The site on this peptidyl-prolyl cis-trans isomerase poses a problem of mixed chemistry. Aromatic and aliphatic side chains lie among charged groups and glycine-rich loops that offer mostly backbone, so a binder must cover nonpolar surface while leaving the polar groups with partners. The binder here is a nanobody. None of these molecules has been made or assayed, so all structures and effects on binding are predictions.

Target sequence: MSKYESVEARASYGIGLNMGEQLASNPFDGLDIDAVTAGIATAFNKEPSEVAPEDLQAAFEEIQKRMQAQKEEEAKAQIQAGVDFLKENGARDEVTVTDTGLQYEVLAEGEGESPTAEDKVKVHYHGTFIDGQVFDSSVQRGEPVEFPANGVIAGWTEALQLMKPGSKFKLAVPHQLAYGEQGAGGAIPPYTTLCFEVELLEVVK

Starting nanobody: QVQLQESGGGLVQPGGSLRLSCAASGTISGLFSVGWYRQAPGKERELVASIVLDNATNYAESVEGRFTISRDNVKNTLYLQMNSLKPEDTAMYYCRDYLSGSWGQGTQVTVSS

Modelled complex:
């Protein structure tokens, strides 16, 4: 039997779960859940704080400063990893580096006219991080996709206009031509360089 | 361990509209590349619409112009707005999160007079 048998106890426990989930989504290093719980009880019972207001403010300011510094250090590391990868990849004879910094290698050359930015294209793609980990792949799904060439990240829009139907390119895409400072939905971290193999199956229209 | 739950299906007359929802849980990264699929009786499951590479939308030819896929990453929810429904759209509709490979359990859409 659960010790939370009453409606009141279960509801109270649910409140605690929601608060805990919120804290766990972005905890600072060293977060003390017992101290958080004690503060909740103190405030609920209208008891005086055991920590002076100025000490609380100073503590919050220091934690915010540490979190910001950590975020900046992580961004610098991510940017540097991408820069190092692109330098090495761009030095390969097979790779063309365009004026935007997009890098591509032609794995297969197709025939016909390249799409304009407004044309709809049908592609297969395989997207990885620079360490080879897959983040998105139509190839693995066995399902090609169709969309306007200008409805994708800038590096793709540029690459697609260099491709002919039947072409297959290997891309290295600087973060500025991908998801940039913001990243994408937690799946793509900020400042992430990405790799793709893109096969242009067909230009539609 | 992404878990997906569809809702919003039902019975509707031809020409009507429905909005399907797919609520995702168990993901820290949110939804990135996702799709709606459908399966009519006696047929294979087919792609209806997808969002890939975070923001590129793709539609099956049979639904283009009538259906709209969208996503709300604050709510971790994928949507399919279905307008101008036809009897041929009758099917069980499933959502899929591509990163995890997870499928929902499905929601029935029936278009009949």
């Amino acid at each position: 039997m659960s010790k939370y048998e009453s409606v009141e106890a279960r509801a109270s426990y649910g409140i605690g779960l929601n608060m805990g989930e919120q804290l766990a989504s972005n905890p600072f290093d060293g977060l003390d859940i017992d101290a958080v719980t004690a503060g909740i009880a103190t405030a609920f019972n209208k008891e005086p704080s055991e920590v002076a207001p100025e000490d609380l403010q100073a503590a919050f300011e220091e934690i915010q400063k540490r979190m910001q510094a950590q975020k900046e250090e992580e961004a610098k590391a991510q940017i540097q990893a991408g820069v190092d990868f692109l330098k090495e990849n761009g030095a390969r004879d097979e790779v063309t580096v365009t004026d935007t910094g997009l890098q591509y290698e032609v794995l297969a050359e197709g025939e016909g006219e390249s799409p304009t930015a407004e044309d709809k294209v049908k592609v297969h793609y395989h997207g990885t991080f620079i360490d080879g980990q897959v983040f998105d792949s139509s190839v693995q799904r066995g399902e090609p996709v169709e969309f306007p060439a200008n409805g994708v990240i800038a590096g793709w829009t540029e690459a697609l206009q260099l491709m002919k139907p039947g072409s297959k390119f290997k891309l290295a895409v600087p973060h500025q031509l991908a998801y940039g400072e913001q990243g994408a939905g937690g799946a793509i971290p900020p400042y992430t360089t990405l790799c793709f193999e893109v096969e242009l199956l067909e230009v539609v229209k | 361990q992404v878990q997906l739950q569809e809702s919003g299906g039902g019975l509707v007359q031809p020409g009507g509209s429905l909005r399907l929802s797919c609520a995702a849980s168990g993901t820290i990264s949110g939804l990135f590349s996702v799709g709606w699929y459908r399966q009519a009786p006696g047929k294979e499951r087919e792609l209806v619409a997808s969002i890939v590479l975070d923001n590129a939308t793709n539609y099956a030819e049979s639904v283009e112009g009538r259906f709209t896929i969208s996503r709300d990453n604050v709510k971790n929810t994928l949507y399919l707005q279905m307008n101008s429904l036809k009897p041929e759209d009758t099917a069980m509709y499933y959502c899929r999160d591509y990163l995890s490979g997870s499928w929902g359990q499905g929601t029935q859409v029936t278009v009949s007079s």

Residues are numbered sequentially along each chain, without an antibody numbering scheme. In the starting model, the nanobody's CDR1 places Phe32 against target Phe135, Asp136, Tyr179, Ala184, Ala187 and Ile188. From CDR2, Val52 and Leu53 meet an aromatic patch that includes target Tyr125, Phe147, Trp156 and Phe196. From CDR3, Tyr98 rests on target Arg141 and Leu99 on target Phe135. Every mutation is in the nanobody, and each mutant is built on and compared with the best design so far, the template.

V52T + R96S is expected to reduce affinity sharply, and yields no reliable pose. Val52 lies against target Tyr125, Val145 and Phe147, while Arg96 in CDR3 only grazes target Arg141. Threonine keeps the shape of valine but brings a hydroxyl into nonpolar surroundings, which could be costly, although the loss of the arginine may matter too.

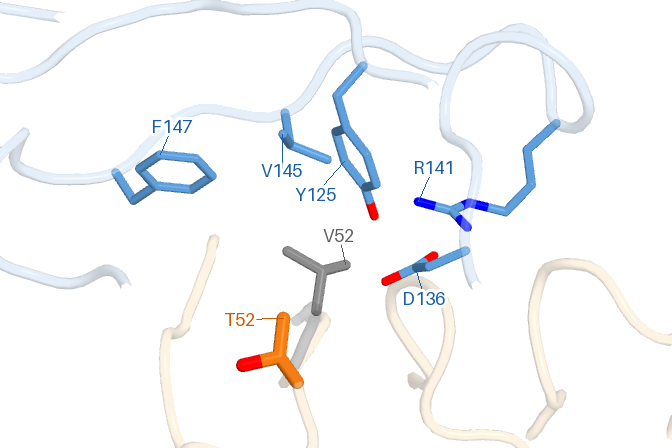
V52T laid onto the template's pose near target Tyr125, Val145 and Phe147, with the old side chain gray, the new one orange and target residues blue. In every panel, a dashed line is a polar contact in that particular model; the text goes by what most predictions agree on, which may be fewer bonds.

N55D + L99R is expected to enhance affinity. Where Leu99 simply rested on target Phe135, Arg99 hydrogen-bonds to that residue's backbone and reaches target Ala187; its length and terminal donors seem suited to a backbone carbonyl. Position 55 in CDR2 stays peripheral, brushing target Gly151. Elsewhere, the nanobody's Arg96 gains a salt bridge to target Glu143, its Asn58 trades a hydrogen bond to the backbone of target Glu146 for one to target Lys120, and its Leu53 loses a backbone bond to target Asp136. Both mutations enter the template.

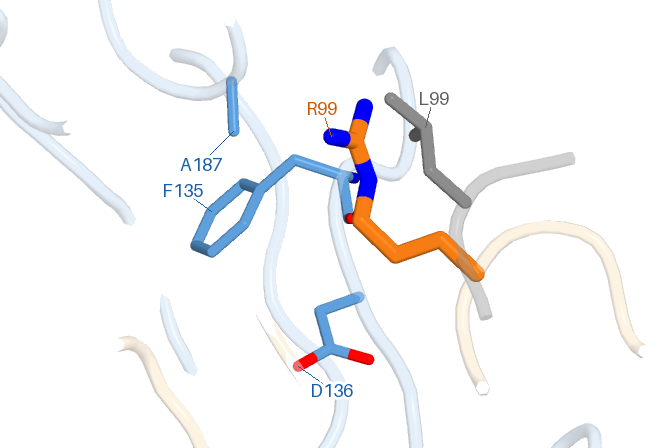
L99R with target Phe135, Asp136 and Ala187.

With D54N + N58S, both in CDR2, affinity is expected to stay about the same, and the template is kept. Asn54 contacts target Tyr179 as well as the Ala184 that aspartate touched. Ser58 gives up target Lys120 and bonds to the backbone of target Glu146. The nanobody's Glu64 picks up a salt bridge to that lysine, but Arg96 loses its salt bridge and Arg99 its hydrogen bond, so gains and losses may cancel.

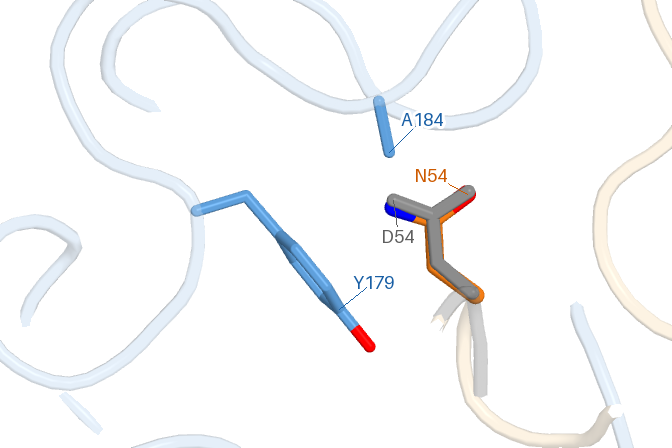
D54N beside target Tyr179 and Ala184.

A large reduction in affinity is expected for S29P + L53F. Ser29 in CDR1 makes backbone-to-backbone hydrogen bonds with target Gly186 and Ala187, whereas proline, which has no amide hydrogen, scarcely reaches the glycine. Phe53 spreads over more of the aromatic patch than leucine did, yet the nanobody's Phe32 loses target Phe135, Asp136 and Tyr179. The larger ring may gain its contacts at the expense of CDR1, though the proline could also be responsible.

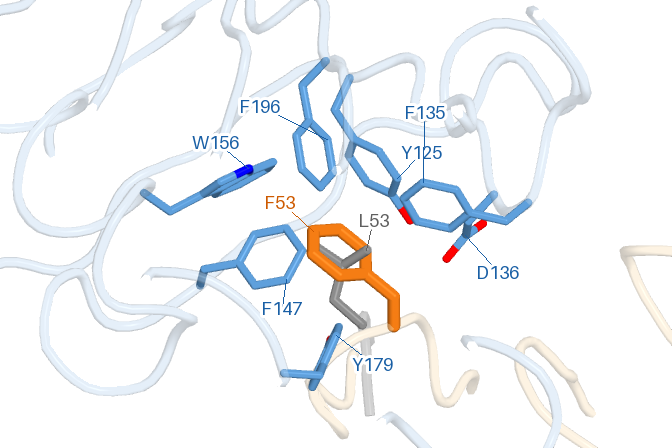
L53F among target Tyr125, Phe135, Phe147, Trp156 and Phe196.

The reversion R99L is expected to reduce affinity greatly. Leucine cannot make the arginine's hydrogen bond to the backbone of target Phe135, and no dependable pose emerges. Since this mutant is the starting nanobody with only N55D, it points to Arg99 as the source of the earlier gain. The contacts do not explain why leucine supports a pose in the starting design but not here.

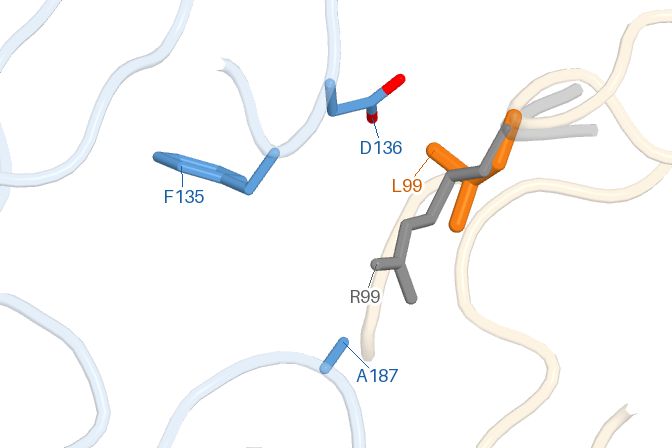
R99L laid onto the template's pose, with target Phe135, Asp136 and Ala187.

L53T + Y98L is expected to reduce affinity severely, leaving the binding mode unresolved. In the template, Leu53 sits against target Tyr125, Asp136 and Trp156, and Tyr98 against target Arg141. A short, polar threonine probably fills the aromatic patch poorly, and leucine offers the arginine no flat ring to lie on. The two effects cannot be separated.

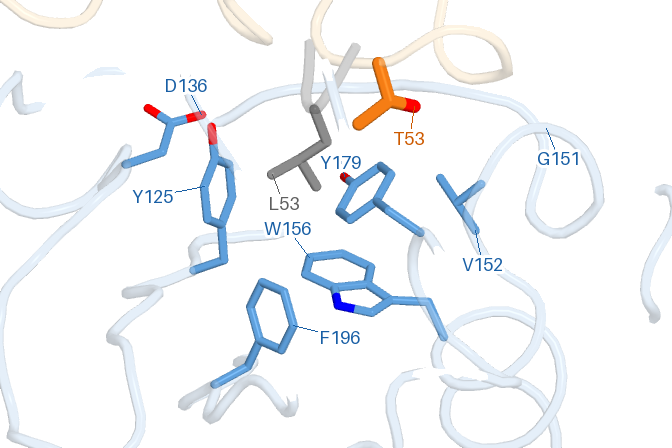
L53T laid onto the template's pose, near target Tyr125, Asp136, Trp156 and Tyr179.

For F32V + R99F, the expectation is much lower affinity. The nanobody adopts a different pose, with Val32 on target Phe147, Pro148 and Val152, and Phe99 on target Gly151, Val152 and Ile153. Valine is probably too small to span the surface that Phe32 covered, and phenylalanine cannot donate the arginine's hydrogen bond. The new nonpolar contacts appear to be a poor substitute.

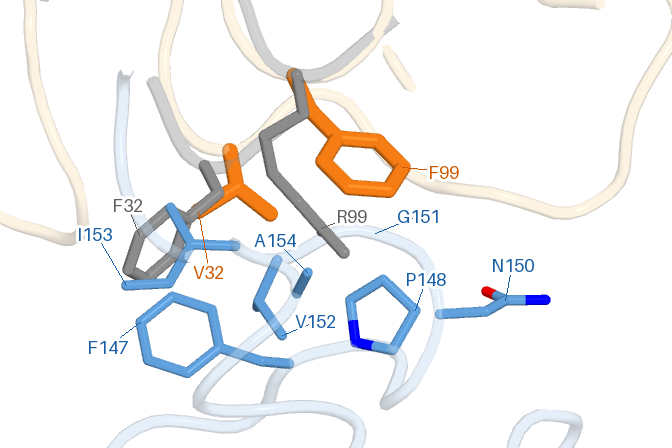
F32V + R99F with the template laid onto the new pose, near target Phe147, Pro148, Gly151, Val152 and Ile153.

F32W is expected to reduce affinity substantially. Phe32 fits between target Phe135, Tyr179 and the loop bearing Ala184 and Ala187, but tryptophan holds no consistent contact. The pose shifts, taking the nanobody's Val52 off target Val145 and its Asn58 off target Lys120 and Glu146. As a single mutation, this suggests that aromatic character is not enough and that the indole is too large for the space.

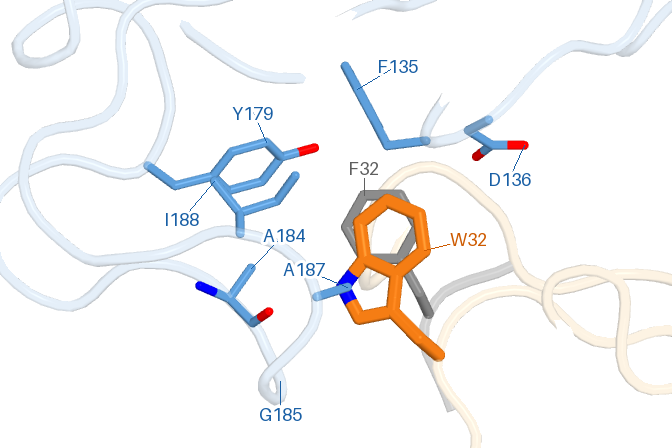
F32W with target Phe135, Asp136, Tyr179, Ala184, Ala187 and Ile188.

N58D + R99K is expected to reduce affinity. The nanobody docks differently: Asp58 lies on target Gly186, having left Lys120 and Glu146, while Lys99 bonds to the backbone of target Asn150 and leans on Gly151 and Val152. Keeping a positive charge at 99 does not preserve the pose in this pair. Lysine may lack the reach and geometry of a guanidinium group, or the new acid may be unwelcome beside the target's glutamate.

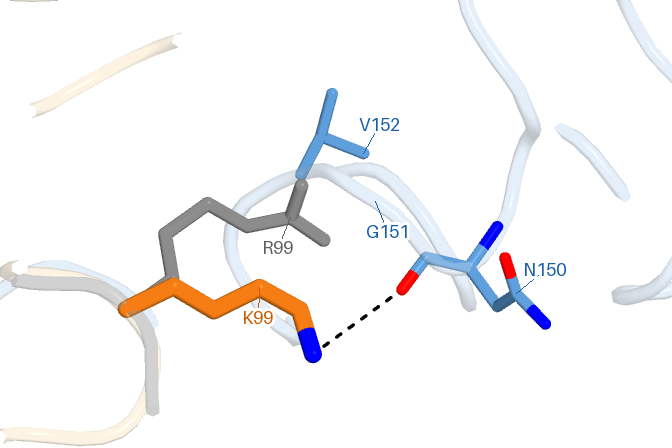
R99K with the template laid onto the new pose, beside target Asn150, Gly151 and Val152.

An enhancement of affinity is expected from D54A. Asp54 was in contact with target Ala184, and alanine only lightly touches that residue and target Tyr179, so added contacts do not account for the gain. More plausibly, the mutation spares a polar group the cost of shedding water beside a largely nonpolar surface. Asparagine, still polar, brought no net benefit here, although it came with a second mutation. Ala54 joins Asp55 and Arg99 in the template.

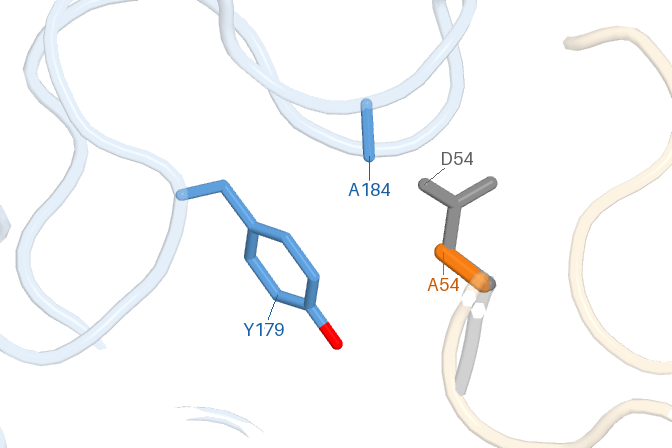
D54A beside target Tyr179 and Ala184.

R99W is expected to reduce affinity by a wide margin. In the current template, Arg99 bonds to the backbone of target Phe135 and lies against target Asp136, whose charge it complements. Tryptophan keeps only a packing contact with the phenylalanine, and the nanobody's Asn58 loses target Lys120. New contacts from its Tyr37 and Leu53 do not compensate. As with leucine, nonpolar bulk seems unable to replace the arginine's polar interactions.

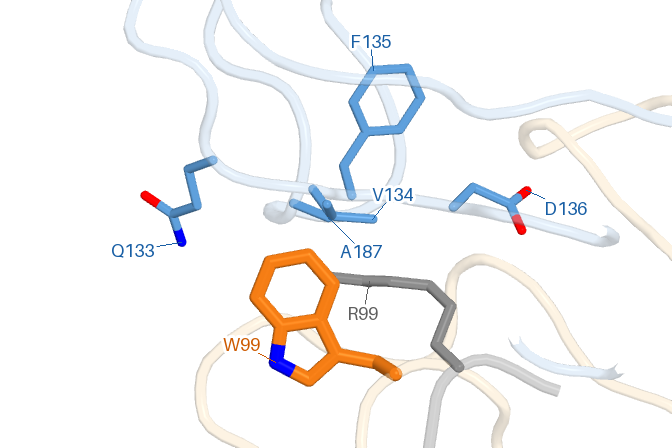
R99W near target Phe135, Asp136 and Ala187.

Much weaker affinity is expected of S29I + F32M, for which no trustworthy pose is found. Both mutations alter the way CDR1 meets the target loop around Ala187. Branched isoleucine could hinder the close backbone pairing that Ser29 makes, and flexible methionine lacks the rigid face that Phe32 presents to its many neighbours. Either might unseat the loop.

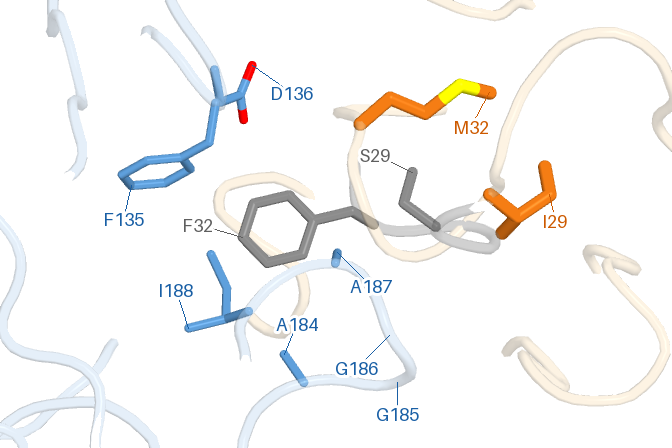
S29I + F32M with target Phe135, Asp136, Gly186, Ala187 and Ile188.

A56Y + T57F, in CDR2, is expected to reduce affinity markedly. Tyr56 keeps alanine's contact with target Phe147, adds Gly151 and Val152, and hydrogen-bonds to the backbone of target Ile153. Phe57 finds no stable partner where threonine had skimmed target Phe147 and Pro148. Meanwhile the nanobody's Phe32 loses target Tyr179, and its Asn58 loses target Lys120 and Glu146. The added bulk seems to buy local contacts by disturbing the wider fit.

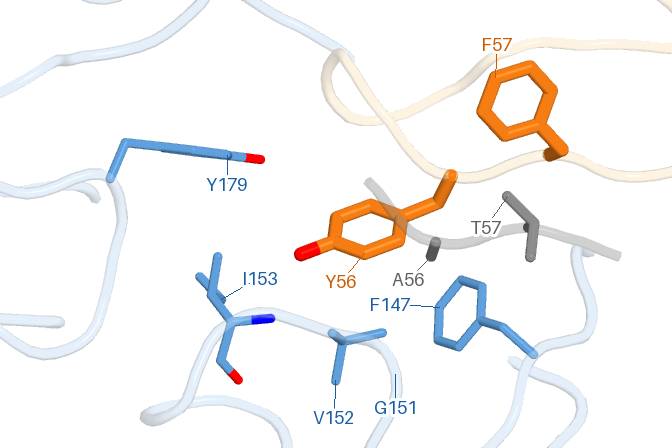
A56Y + T57F near target Phe147, Gly151, Val152 and Ile153.

I28D is expected to leave affinity essentially unchanged, and is not carried forward. Neither isoleucine nor aspartate at this CDR1 position makes a lasting contact with the target, which probably explains why so great a change in chemistry is tolerated.

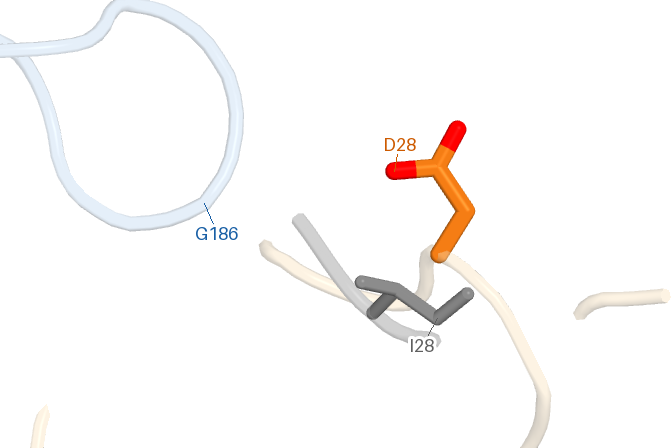
I28D with target Gly186.

L53F on its own is expected to reduce affinity heavily. The ring keeps leucine's contacts with target Tyr125 and Trp156 and adds Val152 and Phe196, while the backbone hydrogen bond from position 53 switches from target Tyr179 to Asp136. The nanobody's Phe32 again loses target Asp136 and Tyr179, and its Val52 loses target Val145. Phenylalanine is thus damaging even without Pro29, apparently because accommodating it pulls other residues out of position.

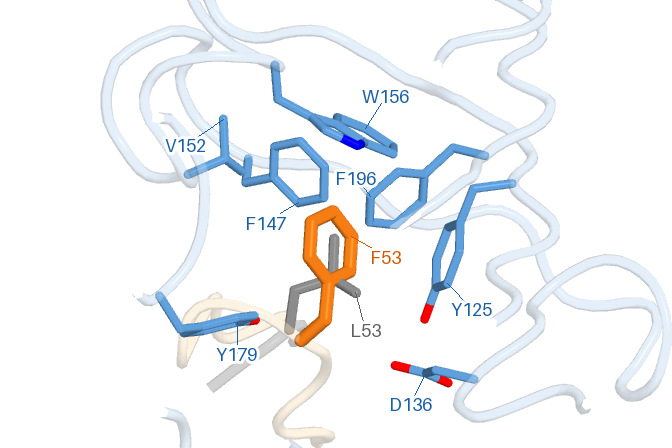
L53F among target Tyr125, Asp136, Val152, Trp156, Tyr179 and Phe196.

With G30A + Y98G, a steep reduction in affinity is expected. Gly30 in CDR1 just reaches target Gly185, and alanine loses even that. Glycine at 98 removes the ring that lay on target Arg141 and may loosen CDR3 next to Arg99. The lost ring is the more visible cause, consistent with the mutant carrying Leu98, but neither mutant changes that position alone.

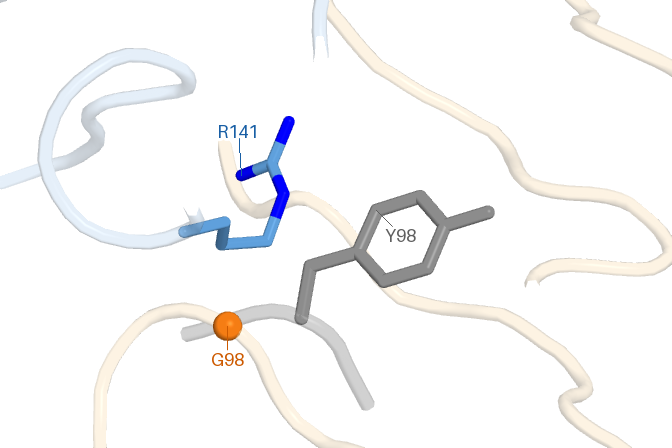
Y98G beside target Arg141.

S29L + S33H is expected to reduce affinity drastically, and the nanobody settles into no credible pose. Ser29 pairs with the backbone of target Ala187, and Ser33, also in CDR1, hydrogen-bonds to target Asp136. Histidine could in principle bond to an aspartate, but it needs far more room, as does leucine. Crowding at either position is a reasonable explanation.

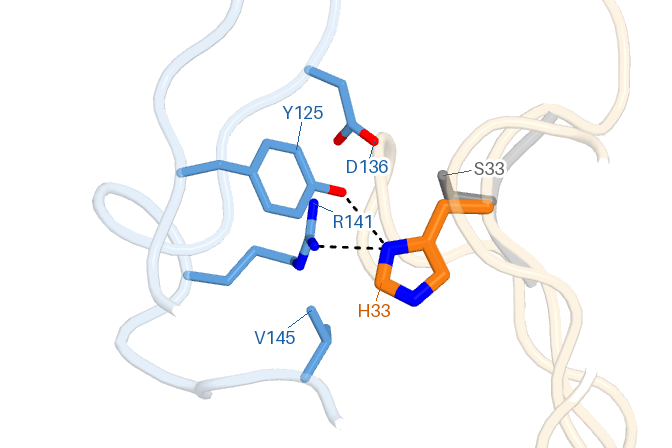
S33H with target Tyr125, Asp136, Arg141 and Val145.

The best design overall carries D54A + N55D + L99R. It is expected to have much higher affinity than the starting nanobody, and its interface is modelled with confidence.

Final nanobody: QVQLQESGGGLVQPGGSLRLSCAASGTISGLFSVGWYRQAPGKERELVASIVLADATNYAESVEGRFTISRDNVKNTLYLQMNSLKPEDTAMYYCRDYRSGSWGQGTQVTVSS

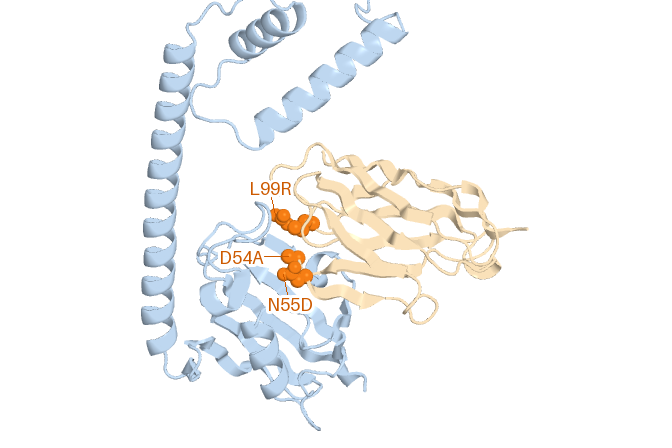
The final complex, with the target pale blue, the nanobody pale orange and the side chains that differ from the start as orange spheres.

For this target, the predictions favor a closely fitted nonpolar core bordered by specific polar contacts. Single mutations give the firmest guidance: phenylalanine at nanobody position 32 between target Phe135, Tyr179 and the Ala187 loop; leucine at 53 against target Tyr125 and Trp156; a small, nonpolar alanine at 54; and arginine at 99 to engage target Asp136 and the backbone of Phe135.

Paired mutations argue, less directly, for small serines at 29 and 33 facing target Ala187 and Asp136, valine at 52 on target Tyr125 and Val145, alanine at 56 on target Phe147, and tyrosine at 98 on target Arg141. In the final model, nanobody Tyr37 and Arg96 also hold target Glu143, and Asn58 bonds to target Lys120. Position 28 appears tolerant, and Asp55 shows no benefit of its own. The predictions disfavor larger rings at 32 or 53, nonpolar replacements for Arg99, and probably extra bulk at the small CDR1 and CDR2 positions, since new local contacts repeatedly come at the cost of those elsewhere.